Q: The target is the damage-inducible protein DinB from Bacteroidota, possibly a single domain of it: MHLQNLTTRFIRYNLWANERLASWLMTVDRNILYEKTGSSFGTIDRTLQHMLSAQIYWLTLFTKGQITEFSQPIRENAVDQIIADLIISSQQLIDGLSVLNEQQLTERIKVSDSTQSRYEYILHIVNHGSYHRGQVVTMCRALGITGEIPVTDYDAYLWWIENM

The starting binder is a nanobody, numbered sequentially along the chain shown: EVQLVESGGGLVQPGGSLRLSCVGSGRGFRDYAVGWYRQAPGQEPEFLARIILAGIAIYADSVKGRFTISRDLAKSTVYLQMDYLKPEDTAVYYCNAENYILDAEAWGQGTQVTVSS

Computed backbone of the complex, before any changes:
Amino acid sequence: MHLQNLTTRFIRYNLWANERLASWLMTVDRNILYEKTGSSFGTIDRTLQHMLSAQIYWLTLFTKGQITEFSQPIRENAVDQIIADLIISSQQLIDGLSVLNEQQLTERIKVSDSTQSRYEYILHIVNHGSYHRGQVVTMCRALGITGEIPVTDYDAYLWWIENM
Amino acid sequence: EVQLVESGGGLVQPGGSLRLSCVGSGRGFRDYAVGWYRQAPGQEPEFLARIILAGIAIYADSVKGRFTISRDLAKSTVYLQMDYLKPEDTAVYYCNAENYILDAEAWGQGTQVTVSS
């Protein structure tokens, strides 16, 4: 019961953080999102595509291939489509993962070369999102975007839900 | 307690156009994603379009190219422009506002759209 509450809160945070990043990115000059940088994925839009692909991978694994519809095929879509699908898949992760009970969350499963409890993979999903959101903001700064950036810290989320 | 009021429905001939409006009010309304659904008698509700917080529009395949969702944040209003209307578009159209994180949802009372000669 405590573990289910923790993982549900954390996966809801993932959606909250992605929504804040998405809203901010829609204020950025669209051309910046396609500009090449020195990052692992070359551009902001490809970094977002990687984040989406990772969420789809985990969603598929946890739901055994019962993926709901996306607005467009998950391939080399326009960045608006990638952002929309990132939000949709974040919602789907909430639906698929918040229903797991204590036994399911503590059950160890093998994924690639690792065997971990399901809840550890849930922590990974959210941590992976935070890692790449940091990269996206850094790339925007490197490309000359100034002004306020979205605050997506977990404690900002906790403050936000307490004040809603 | 977000509240939604639809308007703009009515009788229109096939091939005609209508613009529906959904005015939102209440605390936190701008944190809600707003969309449109319709329900014809004896049928299940059908998703039509949604505009997410980032401002991106999502459409059902059945209305893509004919319907356009947009918003005016200053007026707290979301619009559904419906073009090339067909008799099968006849339904009660509902505005829906949803905040997935808070598990909160609001519906309007609906507005009737009738496409008939």

A: Every structure and outcome here reflects a computed prediction of the interface, and none is a laboratory measurement.

Q: The first round puts phenylalanine in place of the binder's Tyr100, in CDR3. What happens?

A: The tyrosine lies against the target's Leu15, Gln91, Ile94 and Asp95, and hydrogen-bonds to Asp95. With phenylalanine, the modelled interface deteriorates, and the binder has no reliable placement. Only the hydroxyl is removed, so its bond to Asp95 probably matters. The starting sequence remains the working design.

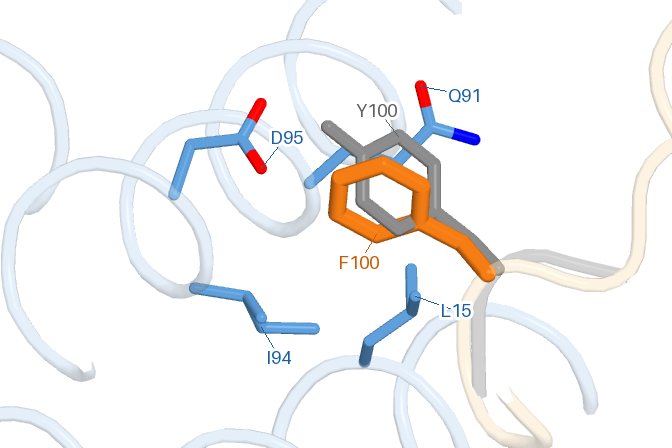
Phenylalanine (orange) in place of the binder's Tyr100 (gray), with target residues Leu15, Gln91, Ile94 and Asp95 in blue. Here and below, any dashes link polar atoms that lie close in one sampled model; the discussion ignores those that don't recur across predictions.

Q: What about lysine in place of the binder's Ile56, in CDR2?

A: Ile56 nestles among the target's Met26, Asp80, Ile83 and Ala84. The modelled interface deteriorates, leaving the binding position uncertain, so isoleucine stays. Despite Asp80, this patch is mostly nonpolar and likely suits a branched hydrocarbon better than a charge.

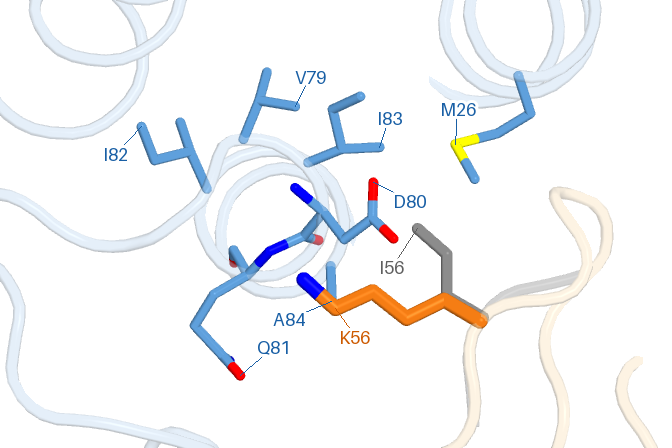
Lysine in place of binder Ile56, overlaid on the earlier pose, with target Met26, Asp80, Ile83 and Ala84.

Q: And glutamate in place of the binder's Ala33, in CDR1?

A: The alanine makes no consistent contact with the target. Here the modelled interface improves, and Glu33 joins the working design. It hydrogen-bonds to the target's Gln91, as the binder's Arg50 now does too. The binder's Asp31 gains contact with target Met164, while its Leu102 loses contact with target Trp160. The bonds to Gln91 seem to outweigh the cost of lying near the target's Glu19, another negative charge.

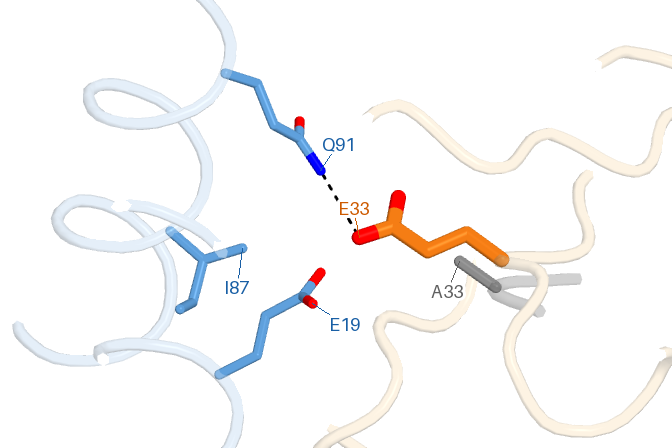
Glutamate in place of binder Ala33, with target Glu19, Ile87 and Gln91.

Q: How does aspartate fare in place of the binder's Tyr100?

A: In the working design, the tyrosine rests on the target's Leu15 and Gln91. The modelled interface deteriorates sharply, with no dependable pose, and the replacement is dropped. Aspartate gives up the ring's surface and may be repelled by the target's Asp95.

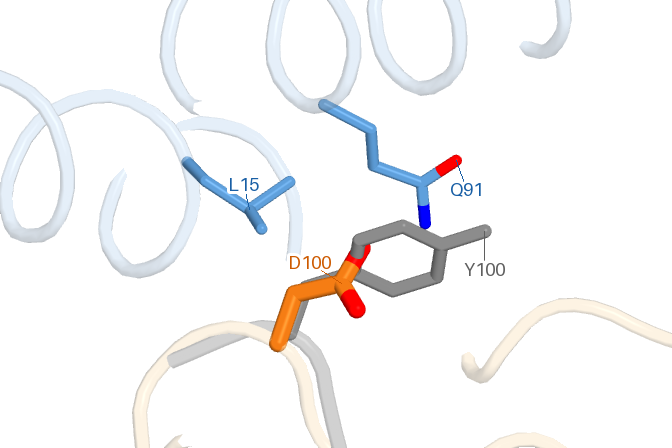
Aspartate in place of binder Tyr100, with target Leu15 and Gln91.

Q: What does asparagine do in place of the binder's Asp31, in CDR1?

A: Asp31 touches the target's Trp160 and Met164. A large deterioration of the modelled interface follows, and the binder's placement becomes unclear. The two side chains are similar in size, which suggests that the negative charge matters, perhaps because the target's Arg20 is nearby. Asp31 is kept.

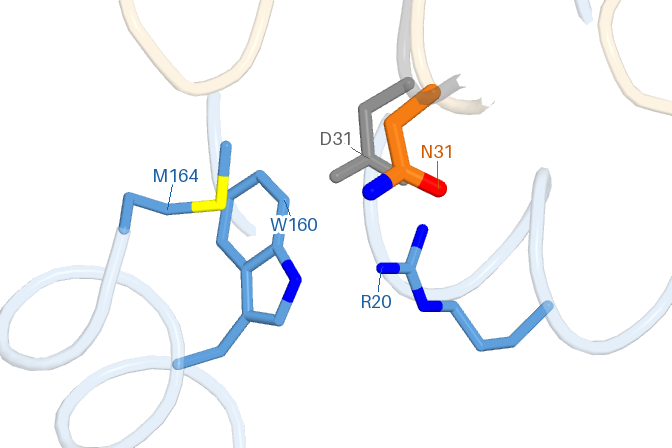
Asparagine in place of binder Asp31, overlaid on the earlier pose, with target Arg20, Trp160 and Met164.

Q: This round has tyrosine in place of the binder's Leu102, in CDR3. What is the result?

A: The leucine only grazes the target's Met164. With tyrosine, the modelled interface deteriorates greatly and no convincing pose emerges, so leucine stays. Such a light contact does not explain the loss, though a rigid ring may be hard to accommodate.

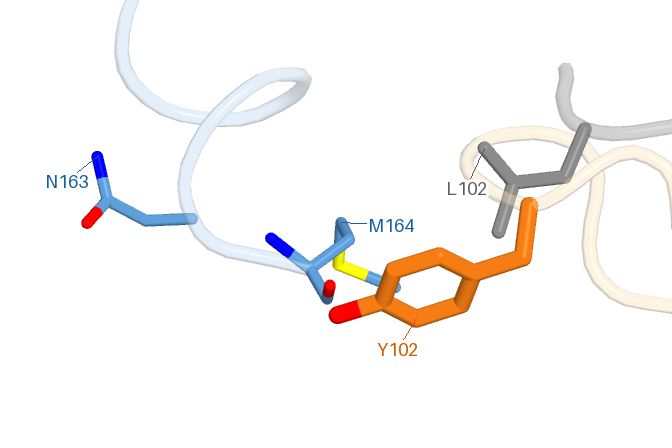
Tyrosine in place of binder Leu102, overlaid on the earlier pose, with target Asn163 and Met164.

Q: What about aspartate in place of the binder's Arg27, in CDR1?

A: Arg27 hydrogen-bonds to the backbone of the target's Asn163. The modelled interface deteriorates severely, without a trustworthy pose, and arginine is retained. Aspartate is shorter and cannot donate a hydrogen bond to a backbone carbonyl, and the reversed charge may add to the cost.

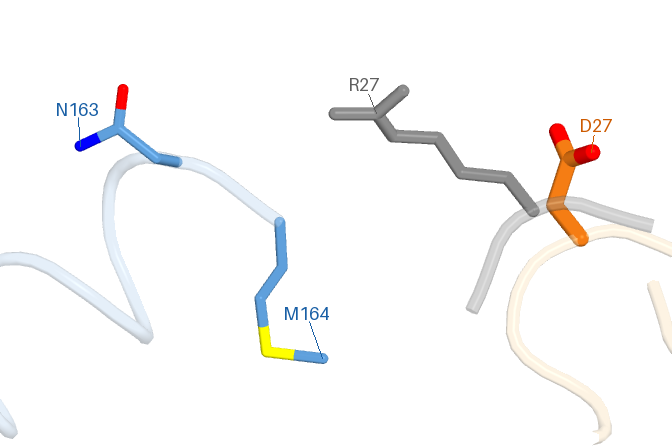
Aspartate in place of binder Arg27, with target Asn163 and Met164.

Q: And leucine in place of the binder's Ile52, in CDR2?

A: Ile52 sits against the target's Ile87. The replacement makes the modelled interface deteriorate markedly, and the binder cannot be placed with confidence. Leucine has the same size but branches farther from the backbone, so shape appears to matter here. The working design keeps isoleucine.

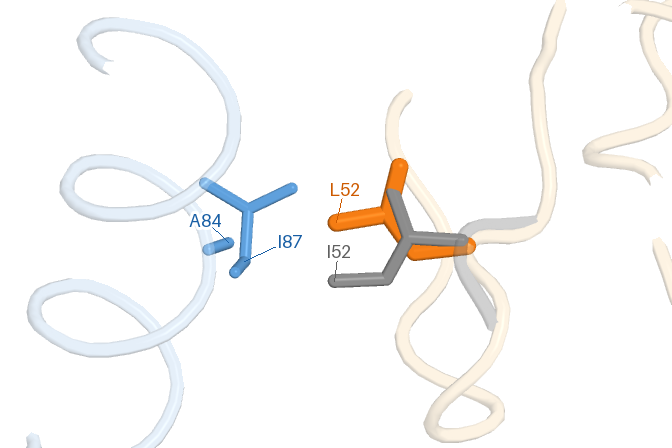
Leucine in place of binder Ile52, overlaid on the earlier pose, with target Ala84 and Ile87.

Q: What comes of serine in place of the binder's Leu53, also in CDR2?

A: The leucine brushes the target's Glu19 and Ser23. The modelled interface deteriorates, so serine is not adopted. It touches and hydrogen-bonds to Glu19, but the binder loses contacts elsewhere: Asp31 with target Met164, Arg50 with target Gln91, and Ile56 with target Asp80. The new bond may come with a shift that loosens the rest.

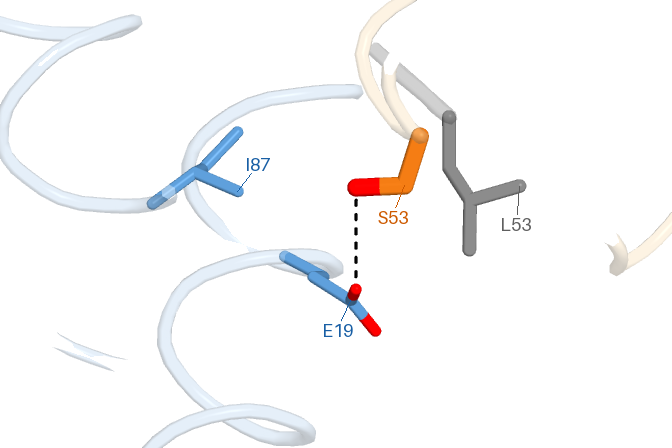
Serine in place of binder Leu53, with target Glu19 and Ile87.

Q: How does proline do in place of the binder's Arg27?

A: The arginine still bonds to the target's backbone at Asn163. With proline, the modelled interface deteriorates, and Arg27 stays. Proline makes no lasting target contact, and the binder's Asp31 loses touch with target Met164. As with aspartate, the missing long hydrogen-bond donor is a plausible cause.

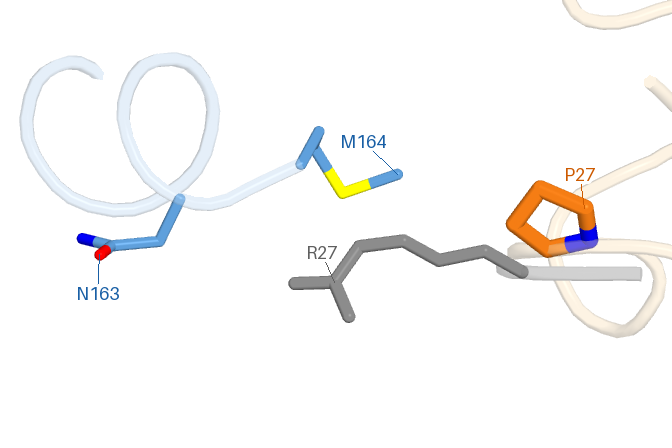
Proline in place of binder Arg27, with target Asn163 and Met164.

Q: What happens with tryptophan in place of the binder's Ala54, in CDR2?

A: The alanine's methyl group meets the target's Ala22. The modelled interface deteriorates steeply, no reliable arrangement is found, and alanine is kept. There is probably too little room against this target helix for a bulky ring system.

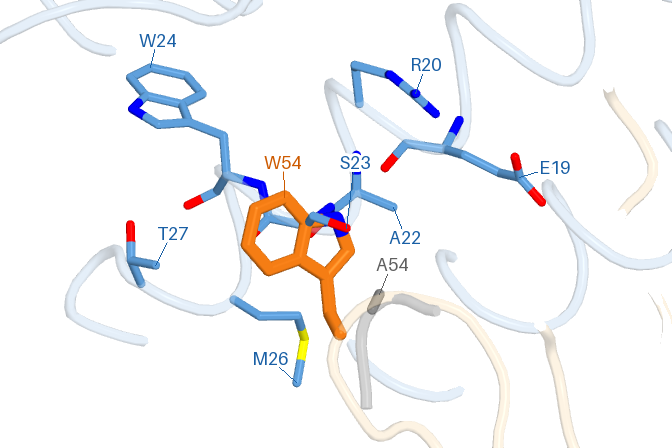
Tryptophan in place of binder Ala54, overlaid on the earlier pose, with target Glu19, Ala22, Ser23 and Met26.

Q: And glutamine in place of the same Ala54?

A: The starting contact is again with the target's Ala22. The modelled interface deteriorates greatly here too, leaving the pose in doubt. Glutamine is slimmer, more flexible and more polar than tryptophan, so the shared outcome points to a size limit. Ala54 remains.

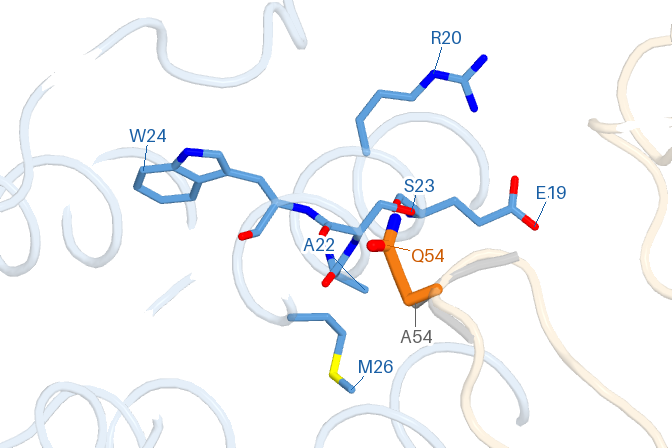
Glutamine in place of binder Ala54, overlaid on the earlier pose, with target Glu19, Ala22, Ser23 and Met26.

Q: This round puts tyrosine in place of the binder's Arg50, in CDR2. How does it go?

A: Arg50 hydrogen-bonds to the target's Gln91. The result is a large deterioration of the modelled interface, with no settled pose, so arginine stays. Tyrosine may be unable to reproduce that bond, and it removes a positive charge that could offset binder Glu33 and target Glu19.

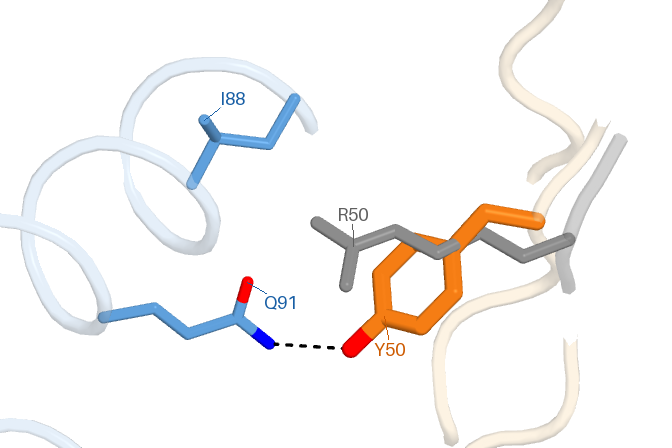
Tyrosine in place of binder Arg50, with target Ile88 and Gln91.

Q: What about glutamate in place of the binder's Asp31?

A: The aspartate lies against the target's Trp160 and Met164. The modelled interface improves, and the working design takes on Glu31. It keeps those contacts and adds a salt bridge to the target's Arg20, while the binder's Leu102 regains target Trp160. The extra methylene likely lets the charge reach Arg20, consistent with the loss seen for neutral asparagine.

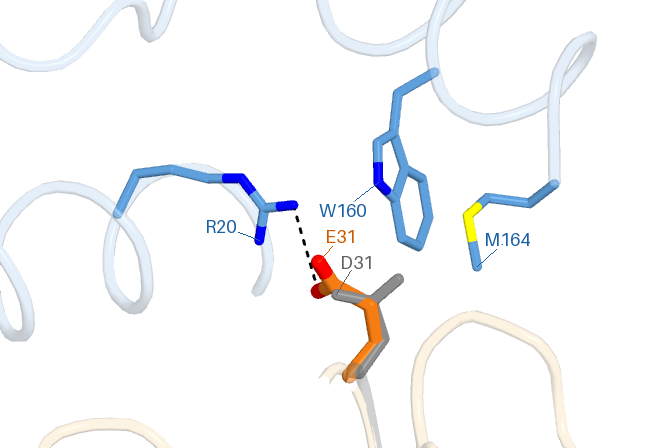
Glutamate in place of binder Asp31, with target Arg20, Trp160 and Met164.

Q: And lysine in place of the binder's Tyr100?

A: The tyrosine contacts the target's Leu15 and Gln91. With lysine, the modelled interface improves, and the replacement is carried forward. Lys100 gives up Leu15 but runs along the target's Gln91, Ile94 and Asp95, forming a salt bridge with Asp95. This position seems to favor a long side chain whose tip can pair with that acid, which phenylalanine and aspartate both lack.

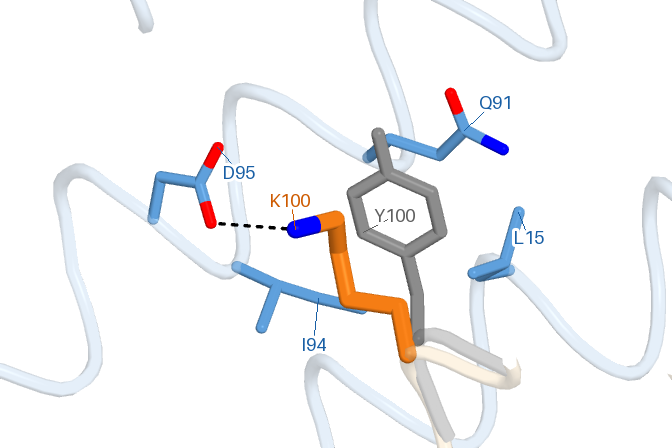
Lysine in place of binder Tyr100, with target Leu15, Gln91, Ile94 and Asp95.

Q: Which design is best overall?

A: It has glutamate in place of both Asp31 and Ala33, and lysine in place of Tyr100: EVQLVESGGGLVQPGGSLRLSCVGSGRGFREYEVGWYRQAPGQEPEFLARIILAGIAIYADSVKGRFTISRDLAKSTVYLQMDYLKPEDTAVYYCNAENKILDAEAWGQGTQVTVSS

Its modelled interface is greatly improved over the start, though the prediction is only moderately confident.

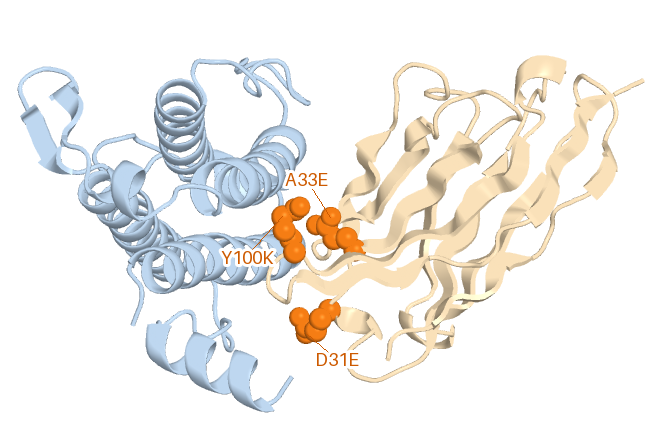
The whole final complex, with the target pale blue, the binder pale orange and the changed side chains as orange spheres.

Q: What does this target want from a binder?

A: The predictions favor a snug nonpolar CDR2, with Ile52 on the target's Ala84 and Ile87, Ile56 on its patch around Met26 and Ile83, and a small Ala54 against its Ala22. Binder Ile58 meets target Ile88, and binder Ile101 meets target Leu15, Trp16, Tyr157 and Trp160, though no round tests either position.

They also favor long polar side chains on the binder: Glu31 for the target's Arg20, Lys100 for its Asp95, Glu33 and Arg50 for its Gln91, and Arg27 for its Asn163 backbone.

They disfavor extra bulk at binder positions 54 and 102, altered branching at 52, serine at 53, lysine at 56, a neutral amide at 31, an acid or bare ring at 100, and the loss of Arg27 or Arg50.